# Reshaping an antibody Fv against a Sporosarcina general stress protein

A lone tyrosine stood out at this site on the general stress protein of Sporosarcina newyorkensis, sitting on a strand beside a helical surface crowded with aspartates and glutamates. The binder was an antibody Fv, and the target sequence may represent just one domain. Nothing here was made or tested in a lab, so all structures and outcomes are computed.

Target: MHEIFTTEQWEDLLDQSNEVPILLMKHSSTCPISLAAFDAFQRVETDLPKYYLIVQKSRPLSREIEGDLQIRHESPQLFLMKNGNVVWQATHYSIREPAITHAIQEHYA

Starting design: VH: QVQLVESGGGLVKPGGSLRLSCVSSGFDIEKHSMSWVRQAPGGGLEWVANIYQIYGLKYYVDSVKGRFTSSRDNTKNSLFLQLNSLRAEDTGIYYCTRRHRGDGNWGQGTLVTVSS VL: DVVLTQSPLSLPVILGQPASISCRSSQSLDNGARRRSLNWFQQRPGQSPRRLIYKISNRDSGVPERFSGSGSGTDFTLEISRVEAEDVGIYYCMQRFQRPYTFGQGTKVEIK

Predicted complex (target, then binder):
């Protein structure tokens, strides 16, 4: 998994999503719900690129992503993206290994 | 100050090759995505290649795919574009750019002329 | 590919007067993560292009307030509120909405 910090890295991820689907998580490093979601995300076995940002460290980036996607900010929040579009998302308690695995199977075949 | 300086352009016959260089200063090329853009003699601008910061991923427009290859040398803070199998339509000024918030930093360009 | 069509292609202007350049996209730029990714560039004679505006309406650092961008959907505009002598050059719109990223054909601004 790779941490992102900058708008440039976000733009690069969007370009990468034209080649393969990508996973991006907004993570709150001090929230127990977010820690559990992050652990679940980390454990998922996949060939898809996995990215995350830490909301407290990268607030301007988190806002840019919210504005670009027009999806209300949450943390934890996990996106599956293809061709610059969100094809699946989950927040809070919904971020679990089986849910992520099913989303990957549905959108990456 | 951010600066990008291209070199390596010249006159070459169709089917020939050139290697363009872009020497960067004022920022660390390793930490940024870079691009190549060309300008035809009539003024038209064309996005040619992206060299992403993450994983060294690369993208080329279809008109140059398989003929052009870009690379970076972080120890020289430099970006390169290898131009192979050149065609007359590849004639133009070649710029390197830093992709920060949509290509705010451009070099002065280097002229490539492909002519019999 | 997204095609950008600029009008006019040649724009004679009077110093101190407003000027306006249109850019029309072959498809809407309103939706998706790259929404509103329409930029404007200025190329002065003998110089490389310089970005003026990113994401429709955001001025780049050091760009005078007389430059403004607007638009949505398929129709976008660059405005110069009071043309100055240094504004002579070619202006391009550019989209980063969809690869391959593309430019308009350019609008040449000249003083009358």
């Amino acid at each position: 998994m790779h941490e992102i910090f900058t708008t440039e890295q976000w733009e690069d991820l969007l370009d990468q999503s034209n080649e393969v689907p990508i996973l991006l998580m907004k993570h709150s490093s001090t929230c127990p719900i977010s820690l559990a979601a992050f652990d679940a995300f980390q454990r998922v076995e996949t060939d898809l690129p996995k990215y995350y940002l830490i909301v407290q460290k990268s607030r301007p980036l988190s806002r840019e992503i919210e504005g670009d996607l027009q999806i209300r900010h949450e943390s934890p929040q996990l996106f599956l993206m293809k061709n610059g579009n969100v094809v699946w998302q989950a927040t809070h308690y919904s971020i679990r290994e089986p849910a992520i695995t099913h989303a990957i199977q549905e959108h990456y075949a | 100050q951010v600066q990008l300086v291209e070199s390596g352009g010249g006159l070459v016959k169709p089917g020939g090759s050139l290697r363009l260089s872009c020497v960067s200063s004022g920022f660390d090329i390793e930490k940024h995505s870079m691009s190549w853009v060309r300008q035809a003699p009539g003024g038209g601008l064309e996005w040619v290649a992206n060299i992403y910061q993450i994983y060294g991923l690369k993208y080329y427009v279809d008109s140059v795919k398989g003929r052009f290859t870009s690379s970076r040398d972080n120890t020289k803070n430099s970006l390169f574009l290898q131009l192979n199998s050149l065609r007359a339509e590849d004639t133009g000024i070649y710029y390197c750019t830093r992709r920060h918030r949509g290509d705010g930093n451009w070099g002065q360009g280097t002229l490539v002329t492909v002519s019999s | 590919d997204v095609v950008l069509t600029q009008s006019p292609l040649s724009l004679p202007v009077i110093l101190g007067q407003p000027a306006s350049i249109s850019c029309r996209s072959s498809q809407s730029l309103d939706n998706g993560a790259r929404r509103r990714s329409l930029n404007w560039f200025q190329q002065r004679p003998g110089q490389s292009p310089r970005r003026l505006i990113y994401k429709i309406s955001n001025r780049d650092s050091g760009v005078p307030e007389r430059f403004s961008g607007s638009g949505s959907g398929t129709d976008f505009t660059l405005e110069i509120s009071r043309v100055e002598a240094e504004d002579v050059g070619i202006y391009y719109c550019m989209q980063r909405f969809q690869r391959p990223y593309t430019f308009g054909q350019g609008t040449k601004v000249e003083i009358k």

Binder residues are labelled VH or VL, and numbering is sequential along each chain rather than following an antibody scheme. At the start, CDR-H2 reached from the target's acidic helix (Asp12, Asp15, Gln16) to its His2 and Tyr51, while CDR-L1 lay near the target's Leu14 and Gly67.

## 1. VL Arg35Trp/Arg99Tyr

VL Arg35, in CDR-L1, hydrogen-bonded to the target's Gln70 and Gly67 backbone. VL Arg99, in CDR-L3, touched the target's Asn18 and formed a salt bridge with Glu19. The modeled complex suggested that the pair loosened binding relative to the starting design.

VL Trp35 bonded to the target's Gly67 and Asp68 backbone but left Gln70, and VL Tyr99 lay along Asp15, Asn18 and Glu19. The rings may not have repaid the lost polar contacts, and the starting design stayed.

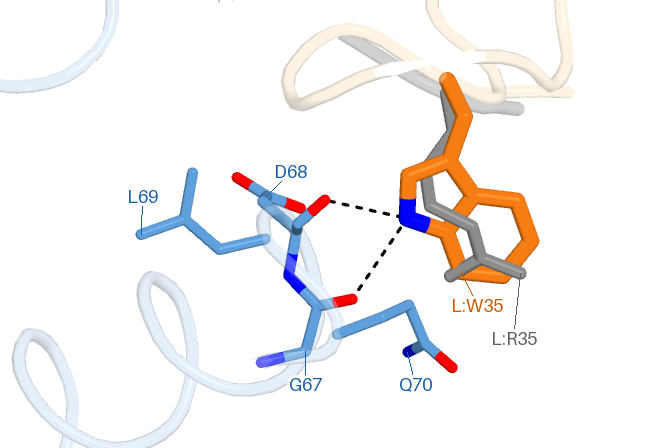
VL Arg35Trp near target Gly67, Asp68 and Gln70, with the old side chain gray, the new one orange and target residues blue. Each close-up shows one of several predicted models, with close polar atoms joined by dashes; the text counts only contacts that most of the models share.

## 2. VH Leu57Ile and VL Arg99Leu

VH Leu57, in CDR-H2, rested against the target's Gln16, and VL Arg99 still paired with Glu19. When evaluated, these changes helped predicted binding, giving a new best design.

VH Ile57 kept the Gln16 contact, while VL Leu99 settled against the target's Asp15 and Asn18. The Glu19 salt bridge went, as did those from VL Lys55 to the target's Glu64 and Asp68. Exposed salt bridges often earn little because water competes for both partners, so compact hydrophobic contact may have been worth more.

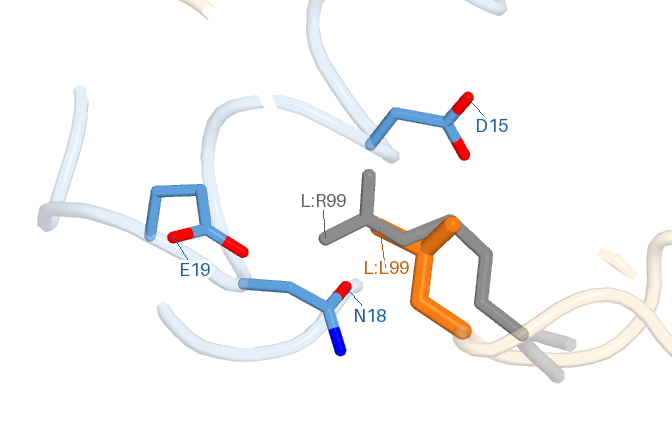
VL Arg99Leu beside target Asp15, Asn18 and Glu19.

## 3. VH Ile54Phe/Arg101Asp and VL Ala33Gly

VH Ile54, in CDR-H2, touched the target's His2 and Tyr51. VH Arg101, in CDR-H3, had no lasting contact by then, and VL Ala33, in CDR-L1, touched Leu14 and Asp68. With these changes, binding rose in the model, and all were carried forward.

VH Phe54 met the same target rings, plausibly offering them a broader face. VH Asp101 made a backbone hydrogen bond to the target's Glu8 despite their like charges, and VL Gly33 had no stable contact. VH Ile57 also reached the target's Val20. Credit could not be assigned to any single change.

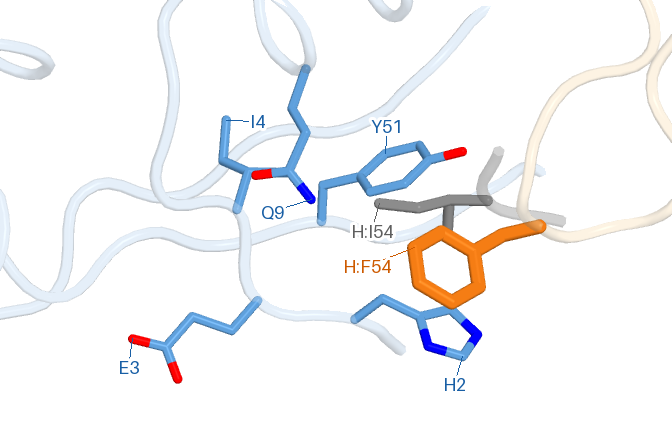
VH Ile54Phe among target His2, Ile4, Gln9 and Tyr51.

## 4. VH Tyr55Glu/Ile57Asn

VH Tyr55, in CDR-H2, nestled against the target's His2, Pro49 and Tyr51 and hydrogen-bonded to the Lys50 backbone. VH Ile57 spanned Gln16, Glu19, Val20 and Pro49. Honestly, this mutant looked like a big step backward in the prediction.

VH Glu55 held no contact, VH Asn57 kept only the target's Gln16, now with a hydrogen bond, and the pose shifted. Polar side chains were probably poor cover for this relatively nonpolar patch. The changes were dropped.

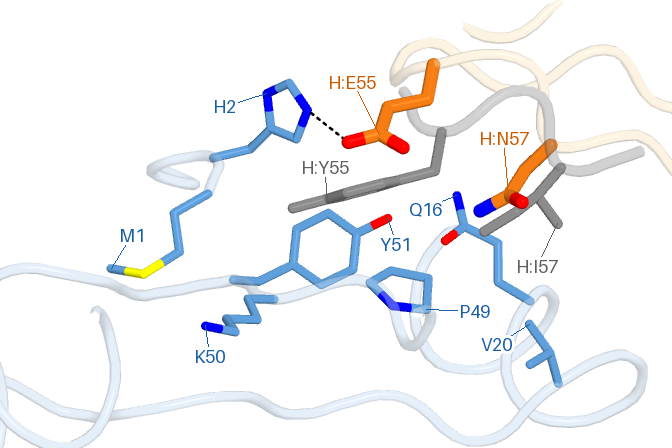
VH Tyr55Glu/Ile57Asn near target His2, Gln16, Val20, Pro49 and Tyr51.

## 5. VH Tyr55Thr/Lys58Ala

VH Tyr55 again started from its niche by the target's His2, Pro49 and Tyr51, while VH Lys58, also in CDR-H2, only grazed Glu19. The computed call was worse than the best design so far, which stayed in place.

VH Thr55 touched the target's Pro49 and bonded to Gln16, but lost His2, Tyr51 and the Lys50 backbone. VH Ala58 remained peripheral, so the missing ring was the likelier cause.

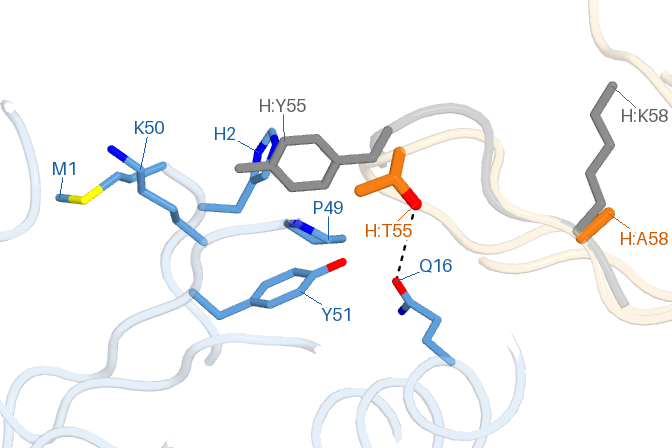
VH Tyr55Thr/Lys58Ala with target His2, Gln16, Pro49, Lys50 and Tyr51.

## 6. VH Lys58Asn/Tyr59His and VL Arg35Val

VH Lys58 and Tyr59, both in CDR-H2, merely brushed the target's Glu19, and VL Arg35 had no persistent contact at this stage. Predicted binding by this variant trailed far behind the best design so far, and it was discarded.

VH His59 gained a hydrogen bond to the target's Glu19, while VH Asn58 and VL Val35 touched little or nothing. The contacts did not explain the drop, though removing positive charge near an acidic target may have mattered.

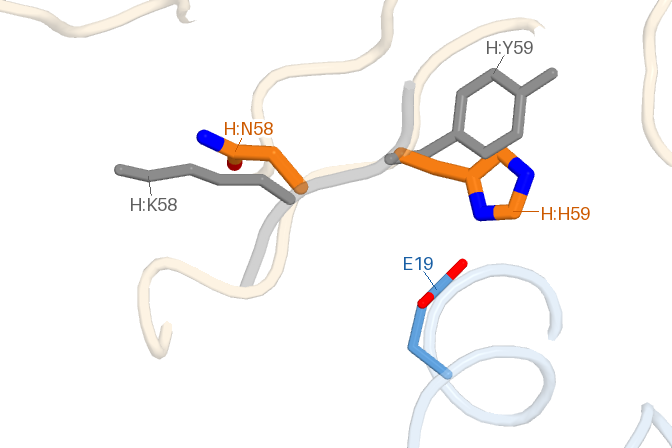
VH Lys58Asn/Tyr59His beside target Glu19.

## 7. VL Arg96Asp/Tyr101His

In CDR-L3, VL Arg96 formed a salt bridge with the target's Glu11, and VL Tyr101 hydrogen-bonded to Asp15. The modeled complex suggested that these changes tightened binding, making this the best design so far.

VL Asp96 had no lasting contact, and VL His101 only skimmed the target's Asp15. The gains came elsewhere: VH His100, in CDR-H3, bonded to the target's Glu8 backbone and leaned on Asp12, and VL Asn31 bonded to the Asp68 backbone. The benefit may have been indirect, with smaller side chains letting neighboring loops settle.

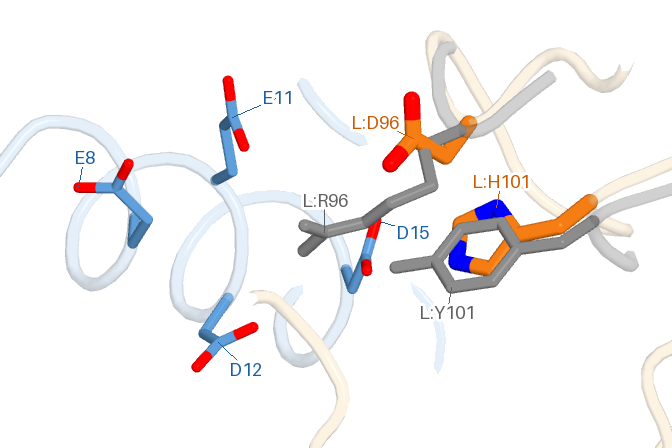
VL Arg96Asp/Tyr101His near target Glu8, Glu11, Asp12 and Asp15.

## 8. VH Ser33Tyr and VL Gly33His

VH Ser33, in CDR-H1, hydrogen-bonded to the target's Asp12, and VL Gly33 sat lightly by Gly67 and Asp68. On evaluation, the changes badly hurt predicted binding and were not kept.

VH Tyr33 touched the target's Asp12 without that bond, and VL His33 pressed against Asp68. The pose shifted, separating VH Phe54 from the target's Tyr51 and VH His100 from the Glu8 backbone. One or both rings were probably too bulky.

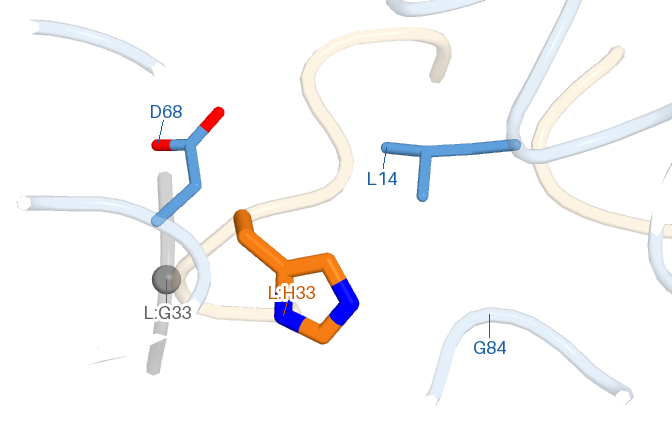
VL Gly33His near target Leu14, Asp68 and Gly84, with the old binder laid onto the new pose.

## 9. VH Ile57His and VL Asn31His

VH Ile57 covered the target's Gln16, Glu19, Val20 and Pro49, and VL Asn31, in CDR-L1, bonded to the Asp68 backbone. With histidine at both positions, modeled binding dropped, so the best design so far stood.

VH His57 bonded to the target's Gln16 and touched Pro49 but gave up Glu19 and Val20. VL His31 lost its hold. As with VH Asn57, a bond to Gln16 seemed poor compensation for nonpolar coverage, although the VL change could also have been responsible.

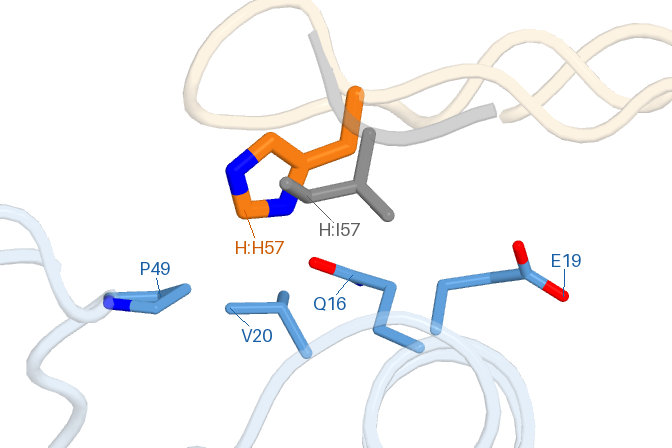
VH Ile57His with target Gln16, Glu19, Val20 and Pro49.

## 10. VH Tyr55Gln/Tyr59Ala

VH Tyr55 engaged the target's His2 and its Pro49 to Tyr51 stretch, whereas VH Tyr59 hardly reached Glu19. Frankly, the model made this mutant look like a step backward, and it was set aside.

VH Gln55 retained the target's His2 and Pro49 but not Tyr51 or the Lys50 backbone. VH Ala59 touched Glu19, while VH Ile57 slipped off Glu19 and Val20. Glutamine apparently supplied some of tyrosine's reach without its flat face.

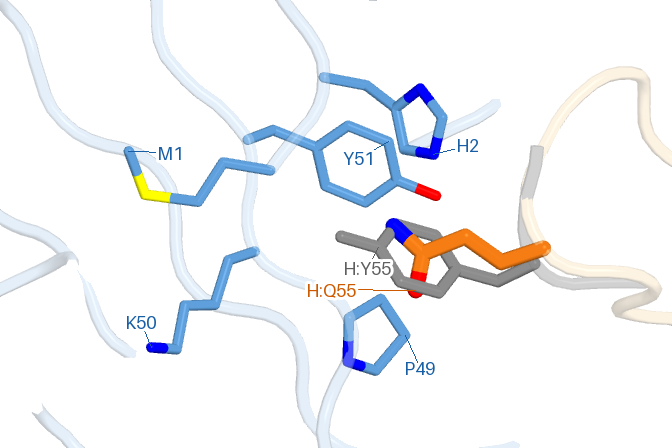
VH Tyr55Gln by target His2, Pro49, Lys50 and Tyr51.

## 11. VH Tyr52Arg/Tyr59Lys and VL His101Arg

VH Tyr52, in CDR-H2, lay across the target's Asp12, Asp15 and Gln16, hydrogen-bonding to Asp15. VH Tyr59 and VL His101 just grazed Glu19 and Asp15, respectively. The predicted verdict was worse, leaving the best design so far unchanged.

VH Arg52 formed salt bridges with the target's Asp12, Asp15 and Glu19, and VH Lys59 also paired with Glu19. VL Arg101 found no stable partner. The pose shifted, and VH Phe54 lost the target's Tyr51 while VH Ile57 lost Glu19 and Val20. Charge pairing seemingly came at the expense of fit.

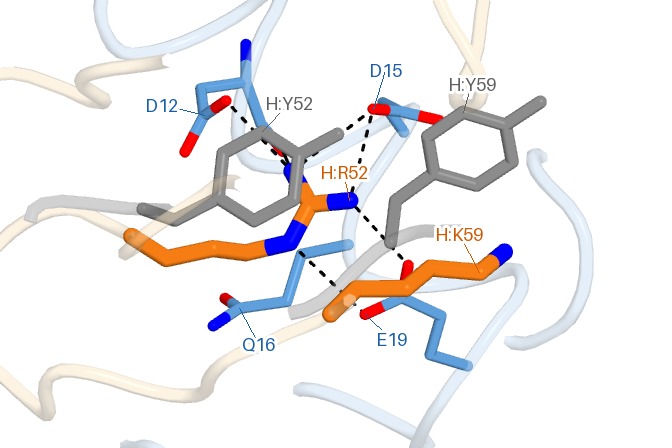
VH Tyr52Arg/Tyr59Lys facing target Asp12, Asp15, Gln16 and Glu19.

## 12. VH Tyr52Lys/Tyr55Thr

VH Tyr52 rested on the target's acidic helix, and VH Tyr55 on His2, Pro49 and Tyr51. Computed binding by this variant fell far short of the best design so far, and it was rejected.

VH Lys52 made salt bridges with the target's Asp12 and Asp15, but VH Thr55 scarcely met Gln16 and Tyr51. The pose moved, and VH Ile57 left the target's Gln16 and Pro49. Losing both rings probably deprived CDR-H2 of the surfaces that seated it.

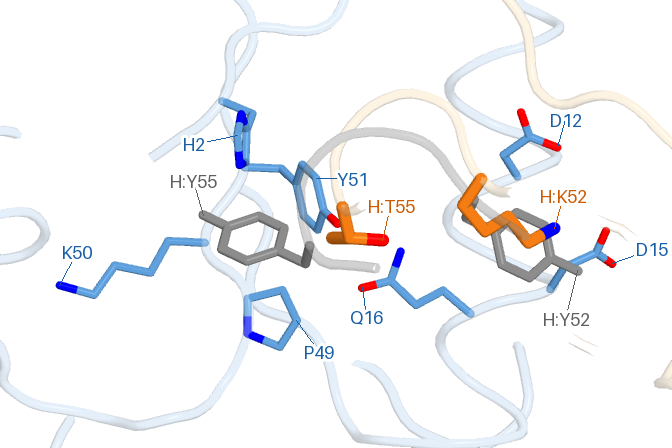
VH Tyr52Lys/Tyr55Thr with target His2, Asp12, Asp15, Pro49 and Tyr51.

## 13. VH Tyr55Gly and VL Asn31Arg

VH Tyr55 filled its niche and bonded to the target's Lys50 backbone, while VL Asn31 bonded to the Asp68 backbone. The modeled complex pointed to looser binding, so neither change was kept.

VH Gly55 made only a glancing contact with the target's His2, and VL Arg31 secured nothing despite the nearby acid. No new contacts offset those losses, which likely explained the result.

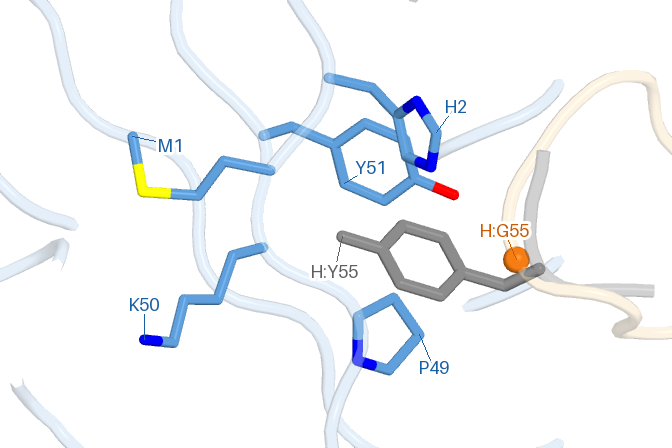
VH Tyr55Gly near target His2, Pro49, Lys50 and Tyr51.

## 14. VH Ser33Arg and VL Arg35Asn/Lys55Asn

VH Ser33 bonded to the target's Asp12. VL Arg35 now lay against Leu14 and Asp68, and VL Lys55, in CDR-L2, formed a salt bridge with Glu11. Once evaluated, this set severely hurt predicted binding and was dropped.

The Fv adopted a different pose, with VH Arg33 paired to the target's Glu19, VL Asn35 bonded to Asn18 and VL Asn55 disengaged. As in candidate 8, a large residue replacing VH Ser33 may not have fitted, but the lost VL contacts were also plausible causes.

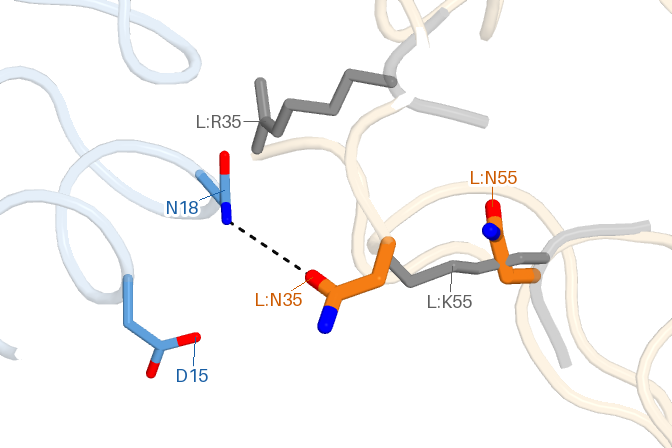
VL Arg35Asn/Lys55Asn with target Asp15 and Asn18, the old binder laid onto the new pose.

## 15. VH Tyr55Arg/Arg99Ser

VH Tyr55 held its usual place against the target's His2, Pro49 and Tyr51, while VH Arg99, in CDR-H3, only brushed Asp12 and Asp15. With these changes, binding dropped sharply in the model, and they were not adopted.

VH Arg55 touched the target's His2 and Pro49 but missed Tyr51 and the Lys50 backbone. VH Ser99 had no firm contact, and VH Ile57 lost the target's Glu19, Val20 and Pro49. As with glutamine, length seemed no substitute for the ring, though removing the VH Arg99 charge may have added to the loss.

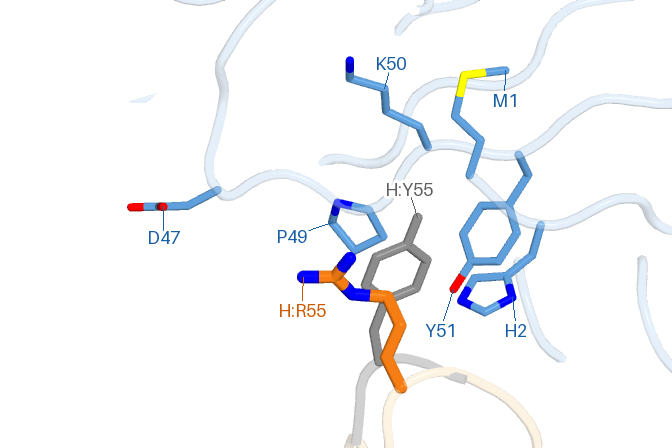
VH Tyr55Arg near target His2, Asp47, Pro49 and Tyr51.

## The resulting design

The best overall was candidate 7, carrying VH Ile54Phe/Leu57Ile/Arg101Asp and VL Ala33Gly/Arg96Asp/Arg99Leu/Tyr101His. It was predicted to bind far better than the starting design, with a confidently modeled interface.

Final design: VH: QVQLVESGGGLVKPGGSLRLSCVSSGFDIEKHSMSWVRQAPGGGLEWVANIYQFYGIKYYVDSVKGRFTSSRDNTKNSLFLQLNSLRAEDTGIYYCTRRHDGDGNWGQGTLVTVSS VL: DVVLTQSPLSLPVILGQPASISCRSSQSLDNGGRRRSLNWFQQRPGQSPRRLIYKISNRDSGVPERFSGSGSGTDFTLEISRVEAEDVGIYYCMQDFQLPHTFGQGTKVEIK

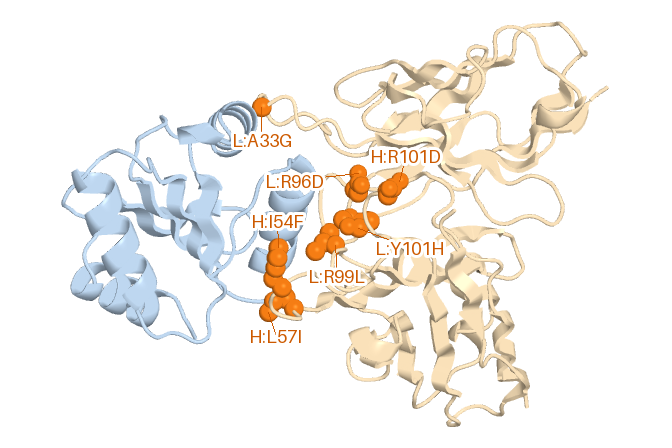
The whole final complex, with the target pale blue, the binder pale orange and side chains that differ from the start as orange spheres.

## What this target wants

The predictions favored an aromatic and hydrophobic CDR-H2: VH Phe54 and Tyr55 against the target's His2 and Tyr51, VH Ile57 over Val20 and Pro49, and VH Tyr52 across the acidic helix. Every candidate replacing VH Tyr55 fared worse, although changes never came singly, so each position's role remains an inference.

Around that core, the models favored a small hydrogen-bonding VH Ser33 and a polar VH His100 at the target's Asp12, VL Asn31 at the Asp68 backbone, and a compact VL Leu99 against Asp15. VL Arg35 lay along the target's Leu14 and Asp68, and VL Lys55 paired with Glu11.

The predictions argued against bulk at VH position 33, polar residues at VH position 57, and trading the CDR-H2 tyrosines for charges. Acidic as this site was, extra salt bridges did not rescue candidates that lost their close fit.